The target was the 3'-5' exonuclease domain of Exonuclease 3'-5' domain-containing protein 2 from Drosophila melanogaster.

Target sequence: TTQWVLNELKNHCQTFKVLGFDCEWITVGGSRRPVALLQLSSHRGLCALFRLCHMKQIPQDLRELLEDDSVIKVGVAPQEDAMKLSHDYGVGVASTLDLRFLCVMAGHKPEGLGKLSKTHLNYTLDKHWRLACSNWEAKTLEPKQLDYAANDALMAVAIYQKLCRDL

Starting nanobody (VHH), numbered sequentially along the chain: QVQLVETGGGLVQPGGSLRLSCAASGFTVSDYWMGWARQVPGKGLEWVSRISTGGNTYYQDSVKGRFTISRDNAKSTVYLQMNSLKPEDTAVYYCAKEGETDEVYYYLWGQGTQVTVSS

Modelled complex:
Amino acid sequence: TTQWVLNELKNHCQTFKVLGFDCEWITVGGSRRPVALLQLSSHRGLCALFRLCHMKQIPQDLRELLEDDSVIKVGVAPQEDAMKLSHDYGVGVASTLDLRFLCVMAGHKPEGLGKLSKTHLNYTLDKHWRLACSNWEAKTLEPKQLDYAANDALMAVAIYQKLCRDL
Amino acid sequence: QVQLVETGGGLVQPGGSLRLSCAASGFTVSDYWMGWARQVPGKGLEWVSRISTGGNTYYQDSVKGRFTISRDNAKSTVYLQMNSLKPEDTAVYYCAKEGETDEVYYYLWGQGTQVTVSS
């Protein structure tokens, strides 16, 4: 259930207060629609894909997790996603951390998630434009869409952990 | 607490076989779709095989006929029998628990087991 997933994420954050953070949306007629999908992933291998477009309201525990400034939300340009969530749903996302900033602190070039994944994890992300531009509001998401969305958030946590070892 | 632990990886020659095991705890294995994914060096994470709650099995085209997913509900264990292994099967293999509601999809991965196919 949705509540079980939130409980597990919160439990994982008790031992490691970092979540991979990413969002998907669609554009219709040149206008961005509200964020359709929010991905949160933990260091313990749980990746949750919350279908915000199918929810009547943001669950309280999800809001609290996003607003909890003790839990770092990592990604590439995560503040842009945070701004979208604030605009679309009135939820604040505290403690965003751009992996590119962490790269610079660790003595590496600031890069996008695909390059960071390849360089630091020897892992090539599938950034095919058709998946990025696919219908994230569809009633049922296809397996490739789910894999695409989950991988970005999972890699963000993994890259965070690798870069912290380099500091 | 829900946990997945993979074992059975190792070094094997091309044409050889390995059987991966995924010990699951904290939930009833038969209530969920279970599966195997792999991370090939230099490539992304890709699903390999899935088994449904009803026992139907699904495979990526590149492994059909060589790999078999199975489940032993009494032992809370999911298996991947890998035959006729090729160097391109070299990867870290992860057991996965998949879940879905109307509002949330989720994956839970284990920590992985290394499979290396090399002469």

All structures and binding outcomes here were predicted by computation rather than measured.

## Trial 1

With binder mutations Val29→Ile in CDR1 and Glu100→Gln and Asp102→Glu in CDR3, predicted affinity was slightly higher than for the starting design. Positions 29 and 100 had no steady contact before or after. Asp102 had only grazed target His54, whereas Glu102 hydrogen-bonded to it through its own backbone. That bond may have helped, but no mutation was tested alone. This variant became the template, the best design so far and the base for further mutations.

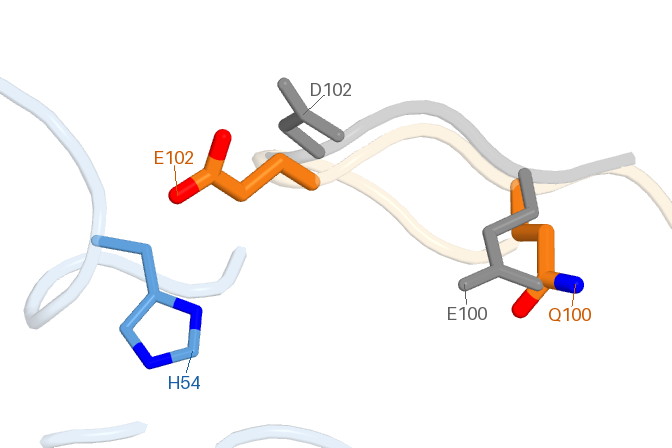
Asp102→Glu and Glu100→Gln with target His54, showing old side chains in gray, new ones in orange and the target in blue. The close-ups each come from a single predicted structure, whose polar contacts are dashed; the text follows the consensus of the predictions, so the two can differ.

## Trial 2

The CDR3 mutations Glu102→Thr, Glu103→Ile and Tyr107→His left modelled target engagement comparable to that of the template, which was kept. Thr102 lost the bond to target His54, and Ile103 traded a hydrogen bond to target Thr2 for packing against that histidine. Positions 103 and 107 kept their backbone bonds to target Arg51 and Cys47, respectively. Many side chains can support such main-chain pairing, which may explain the tolerance.

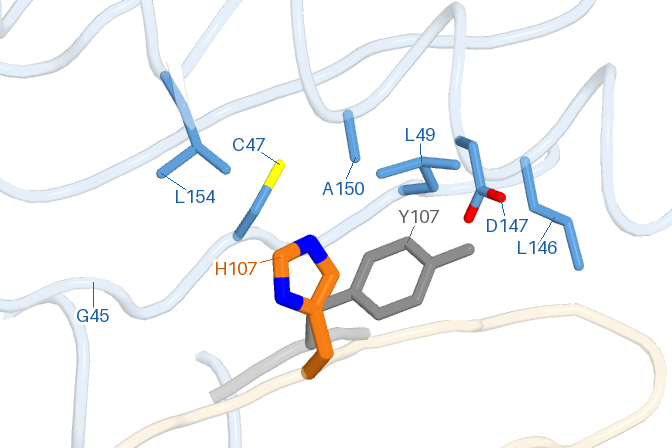
Tyr107→His with target residues including Cys47, Asp147 and Ala150.

## Trial 3

Against the template, the Glu103→Leu and Leu108→Thr variant lost on predicted affinity and was dropped. Leu103 made the same trade that isoleucine had. Binder Leu108 had rested against target Leu46, but the smaller, more polar threonine hardly reached it, and binder Tyr106 lost contact with it too. Poorer cover of this hydrophobic residue was a plausible cause, though not an isolated one.

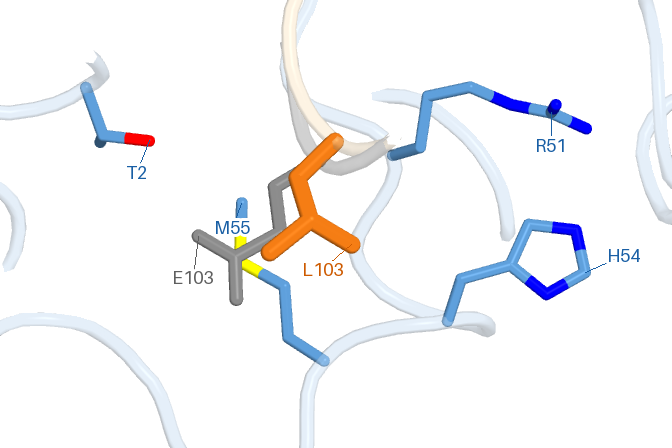
Glu103→Leu with target Thr2, Arg51, His54 and Met55.

## Trial 4

The Tyr106→Phe and Tyr107→Arg variant was predicted to associate more readily than the template, and replaced it. Phe106 kept the packing against target Trp4, Val5 and Leu46 and added Thr1. Arg107 held the backbone bond to target Cys47 while exchanging contact with target Ala150 for a salt bridge to Asp147, on the same helix. Its long, positively charged side chain appeared to suit that acidic neighbour.

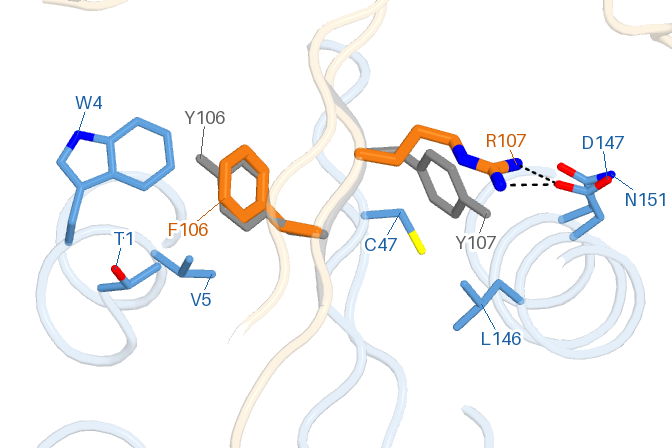
Tyr107→Arg and Tyr106→Phe with target residues including Trp4, Val5, Cys47 and Asp147.

## Trial 5

What Thr101→Gln, Arg107→Ile and Leu108→Gln did, basically, was leave predicted binding as it was, so the template stayed. Ile107 gave up the salt bridge to target Asp147, but binder Arg50 in CDR2 formed one instead. Gln108 remained against target Leu46 and added a hydrogen bond to the backbone of target Arg44, while Gln101 still met target Thr1. Gains and losses may have cancelled.

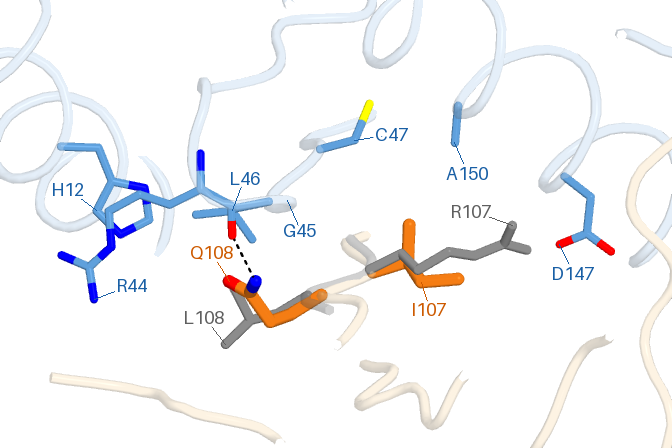
Arg107→Ile and Leu108→Gln with target residues including Arg44, Leu46, Cys47 and Asp147.

## Trial 6

With Arg107→Pro, predicted affinity was far lower than the template's, and the mutation was discarded. The binder could not be placed reliably, so its new contacts were unknown. Proline lacks a backbone amide hydrogen and restricts the chain's shape, so it probably disrupted the pairing with target Cys47.

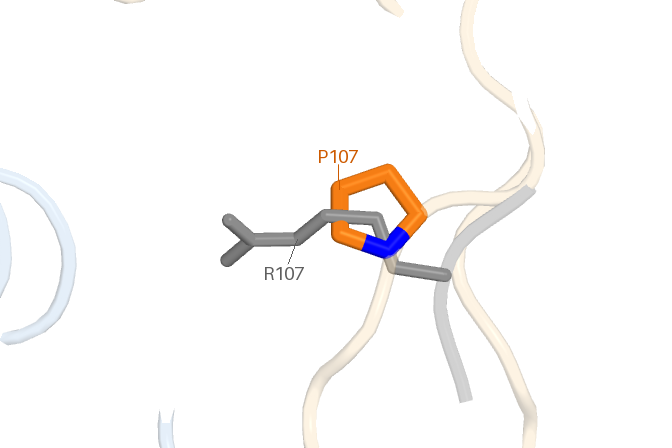
Arg107→Pro, with the old binder laid onto the new pose.

## Trial 7

The effect of Tyr105→Trp, Phe106→Tyr and Arg107→Pro on modelled engagement was a large reduction, and the template stood. The binder shifted, and Pro107 lay against target Leu46 with no backbone bond to target Cys47, supporting the explanation in trial 6. Trp105 spread onto target Cys47 and Ala150, while Tyr106 lost target Trp4 and Leu46. The aromatic changes did not rescue the proline variant.

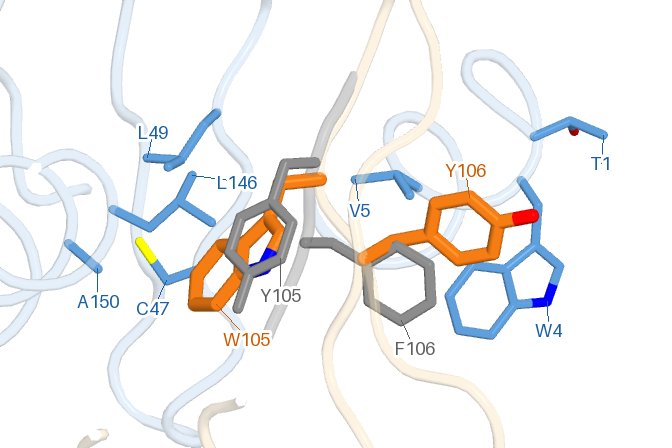
Tyr105→Trp and Phe106→Tyr with target residues including Trp4, Val5, Leu49 and Leu146.

## Trial 8

Against the template, the Val104→Asn, Tyr105→Val and Arg107→Ile variant lost heavily on computed affinity and was set aside. It gave no trustworthy pose. In the template, Val104 had nestled among target Thr1, Thr2, Val5 and Phe50, and Tyr105 had covered target Leu49 and Leu146. Since Ile107 had been tolerated in trial 5, the likelier causes were a polar amide in the largely hydrophobic site at 104, the missing ring at 105, or both.

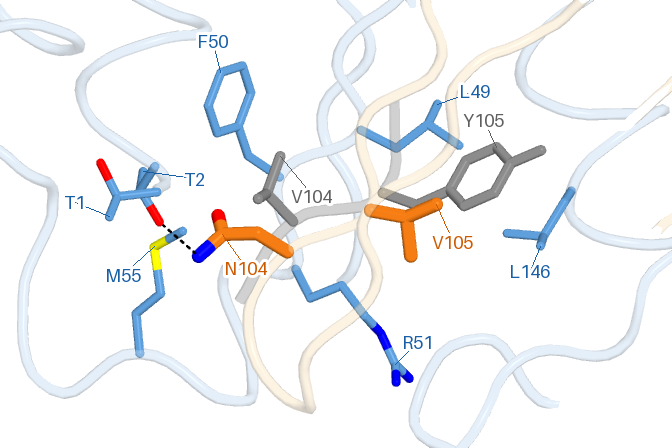
Val104→Asn and Tyr105→Val with target residues including Thr2, Leu49, Phe50 and Leu146.

## Trial 9

The Arg107→Tyr variant was expected to associate less readily than the template and was not kept. Tyrosine preserved the backbone bond to target Cys47 and leaned on target Leu146 and Ala150, but could not form the salt bridge. This lone reversion showed that arginine was favored over tyrosine here, whether for its charge or because the bulky ring fitted less well.

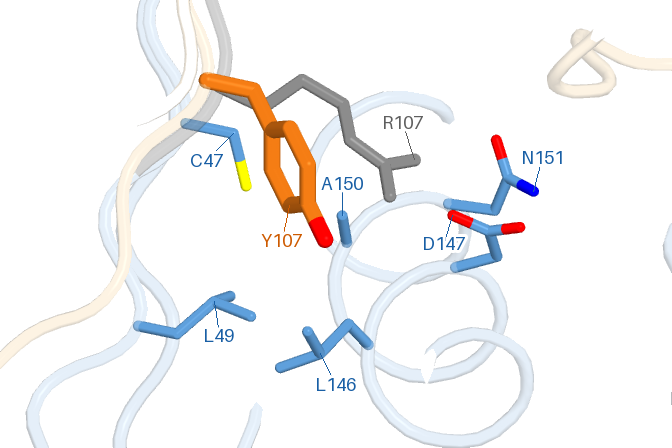
Arg107→Tyr with target residues including Cys47, Leu146, Asp147 and Ala150.

## Trial 10

In essence, Arg50→Tyr and Arg107→Asn sharply reduced predicted binding, and neither was carried forward. Asn107 retained only the backbone bond to target Cys47, and Tyr50 lost arginine's faint contact with target Asp147. Unlike in trial 5, neither position could offer that aspartate a positive charge, which may have contributed. Asparagine's low preference for extended backbones was another possible cause.

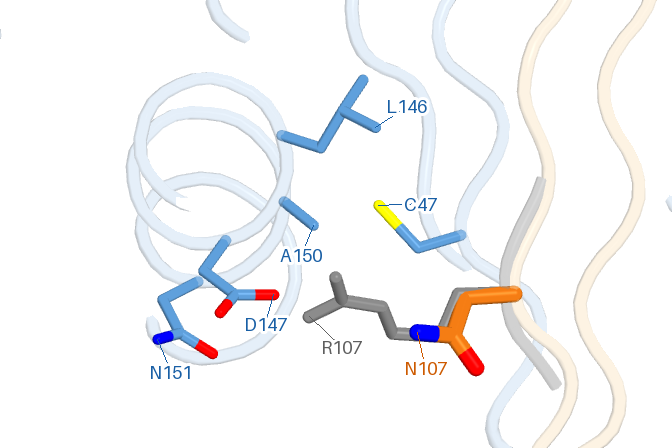
Arg107→Asn with target residues including Cys47, Asp147 and Asn151.

## Trial 11

For Arg50→Tyr, Glu103→Met and Val104→Thr, computed affinity was far lower than for the template, which remained in place. The pose moved, and Met103 lost the hydrogen bond to target Thr2. Thr104 formed one there while staying against target Val5 and Phe50. Threonine resembles valine in shape, but a hydroxyl beside those nonpolar residues may have been costly. Arg50→Tyr, shared with trial 10, could also have been responsible.

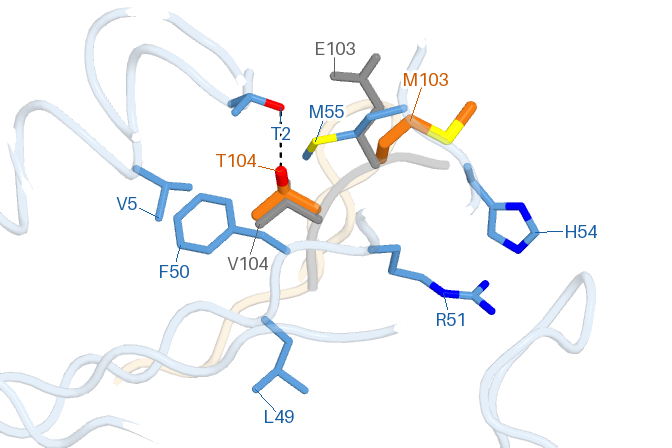
Glu103→Met and Val104→Thr with target residues including Thr2, Val5, Phe50 and Met55.

## Trial 12

The CDR3 mutations Lys97→Val, Thr101→Leu and Phe106→Tyr slightly reduced modelled engagement relative to the template and were dropped. Val97 lost lysine's marginal contact with target Trp4, while Leu101 still touched target Thr1. Tyr106 held target Trp4 and Val5 but no longer Thr1 or Leu46. With bonds also gained and lost elsewhere, the contacts offered no clear cause.

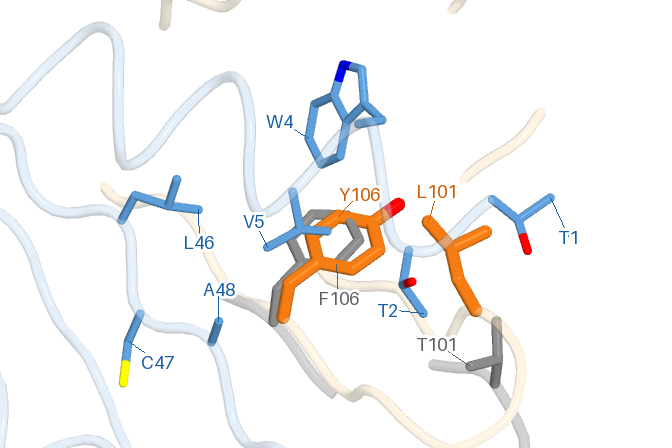
Phe106→Tyr and Thr101→Leu with target residues including Thr1, Trp4, Val5 and Leu46.

## Trial 13

Against the template, the Glu102→Gly variant roughly tied on predicted affinity and was not adopted. In this template Glu102 only skimmed target Arg51 and His54, and glycine merely brushed target Thr2. Removing the side chain made little difference, suggesting that it carried little of the interface.

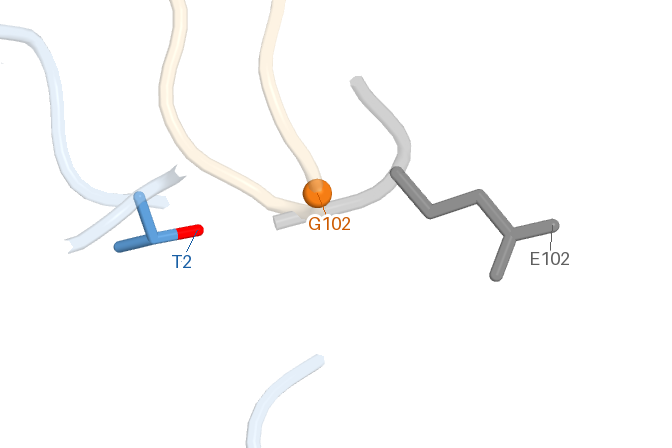
Glu102→Gly with target Thr2, the old binder laid onto the new pose.

## Trial 14

The Glu103→Leu and Val104→Arg variant was predicted to associate far less readily than the template and was rejected. No dependable pose emerged. Leu103 had kept its backbone pairing in trial 3, so suspicion fell mainly on Arg104. A long, charged side chain would be hard to accommodate where valine had sat against target Val5 and Phe50.

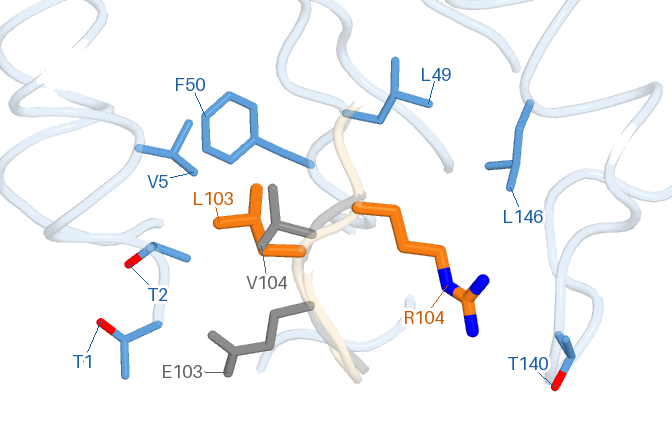
Val104→Arg and Glu103→Leu with target residues including Thr2, Val5 and Phe50.

## Trial 15

What Gln100→Tyr and Tyr105→Trp did was reduce predicted binding, leaving the template unchanged. Tyr100 made only glancing contacts, with target Arg51 and Lys139 to Leu141. Trp105 kept tyrosine's contacts and added target Ala150, but binder Thr101, Val104 and Phe106 all left target Thr1. The larger ring may have nudged the loop, although the contacts did not settle the cause.

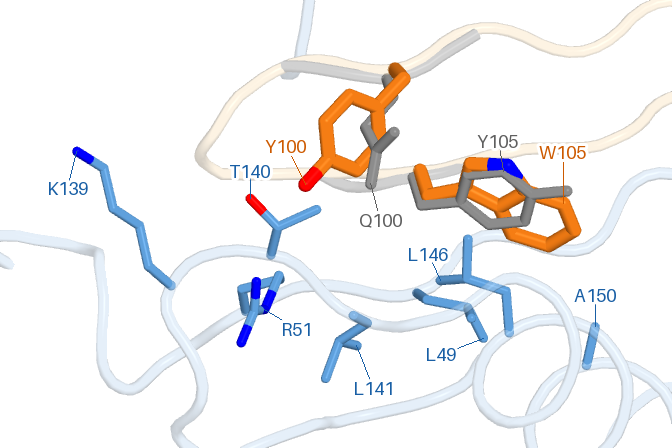
Tyr105→Trp and Gln100→Tyr with target residues including Leu49, Leu141, Leu146 and Ala150.

## Trial 16

With Phe106→Ser and Arg107→Val, predicted affinity was far higher than the template's, and this variant became the new template. Ser106 touched only target Val5, and Val107 kept the backbone bond to target Cys47 without the salt bridge. The sole gain was a backbone bond from binder framework Gly42 to target Asn122, so the contacts did not explain so large an improvement.

Valine favors extended strands and may have steadied the pairing, while serine may have eased crowding near target Trp4. Neither was tested alone, but the ring at 106 and the charge at 107 were evidently dispensable in this combination.

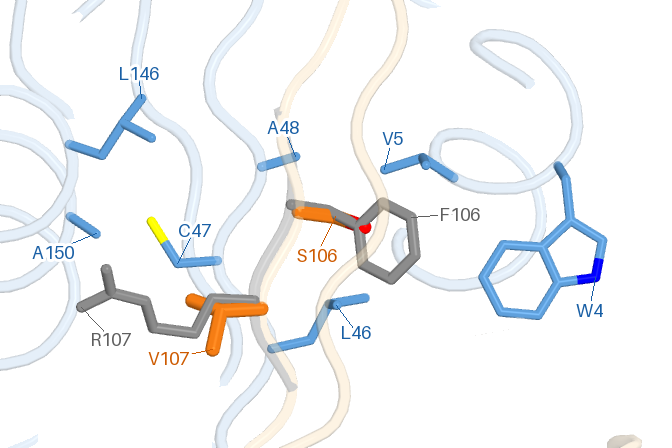
Phe106→Ser and Arg107→Val with target residues including Trp4, Val5, Cys47 and Ala150.

## Trial 17

The effect of Gly99→Ala on modelled engagement was a slight improvement, and the mutation joined the template. Neither residue made steady contact with the target. Alanine is less flexible than glycine, so it may have helped hold CDR3 in its bound shape.

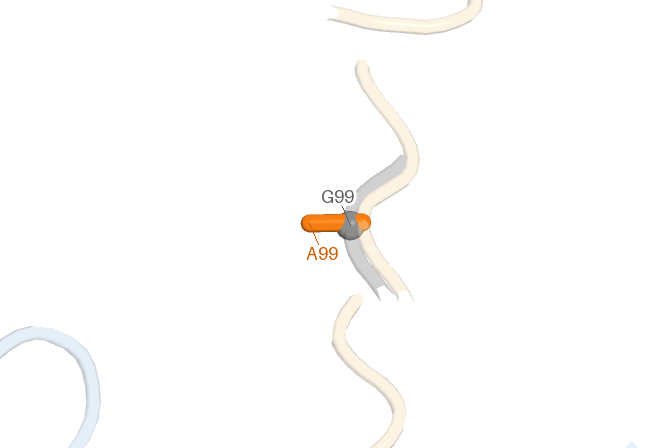
Gly99→Ala in the binder's CDR3.

## Trial 18

Against the template, the Glu103→Phe and Tyr105→Lys variant lost by a wide margin on predicted affinity and was discarded. Both positions kept their backbone bonds. Phe103 exchanged the hydrogen bond to target Thr2 for contact with target His54, and Lys105 reached target Leu146 but no longer packed against target Leu49. Replacing a ring with a charge beside these leucines was a likely cost, though Phe103 may have shared the blame.

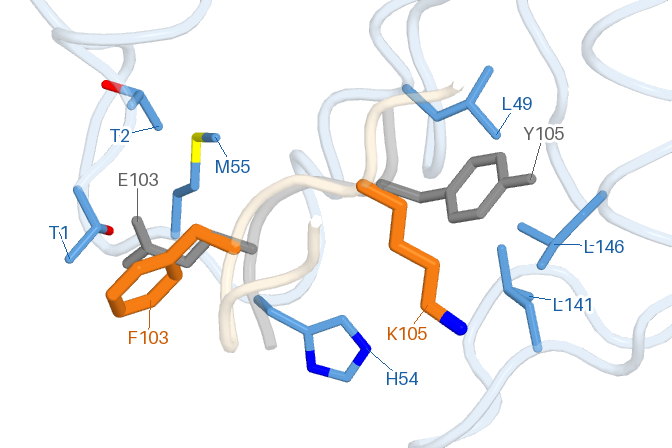
Glu103→Phe and Tyr105→Lys with target residues including Thr2, Leu49, His54 and Leu146.

## What the predictions favored

The best design came from trial 17 and was predicted to bind far better than the start. It carried Val29→Ile, Gly99→Ala, Glu100→Gln, Asp102→Glu, Tyr106→Ser and Tyr107→Val, and its interface was modelled with confidence.

Final sequence: QVQLVETGGGLVQPGGSLRLSCAASGFTISDYWMGWARQVPGKGLEWVSRISTGGNTYYQDSVKGRFTISRDNAKSTVYLQMNSLKPEDTAVYYCAKEAQTEEVYSVLWGQGTQVTVSS

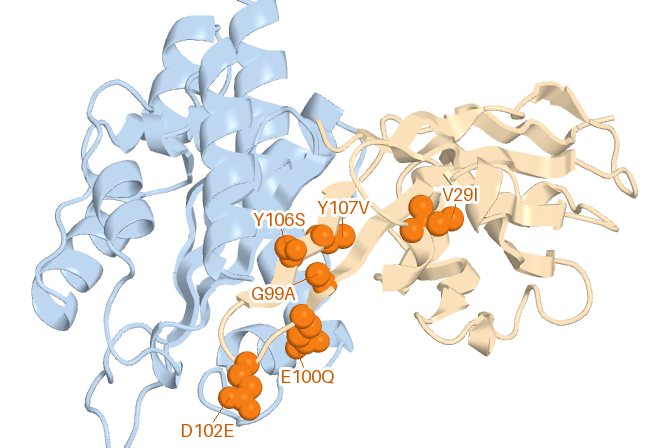
The whole final complex, with the target pale blue, the binder pale orange and side chains that differ from the start as orange spheres.

The predictions favored a CDR3 lying like an extra strand along the target's edge. Binder residues 103, 105 and 107 and framework Trp109 paired through their backbones with target Arg51, Leu49, Cys47 and Gly45, respectively. Binder framework Gln39 and Gly42 to Leu45, which were never mutated, held the target loop from Asn122 to Thr124.

Among binder side chains, the predictions favored a small hydrophobic valine at 104 against target Val5 and Phe50, tyrosine at 105 over target Leu49 and Leu146, and a residue at 108 long enough to cover target Leu46. Compact serine and valine did best as a pair at 106 and 107, with a little help from alanine at 99. Glutamate at 103 offered a hydrogen bond to target Thr2, though one variant tolerated isoleucine there, and position 102 needed no side chain.

The clearest thing to avoid was proline at 107. Variants with polar or charged residues at 104, replacements for Tyr105, or tyrosine in place of Arg50 were also predicted to bind worse, although those mutations were only tested alongside others.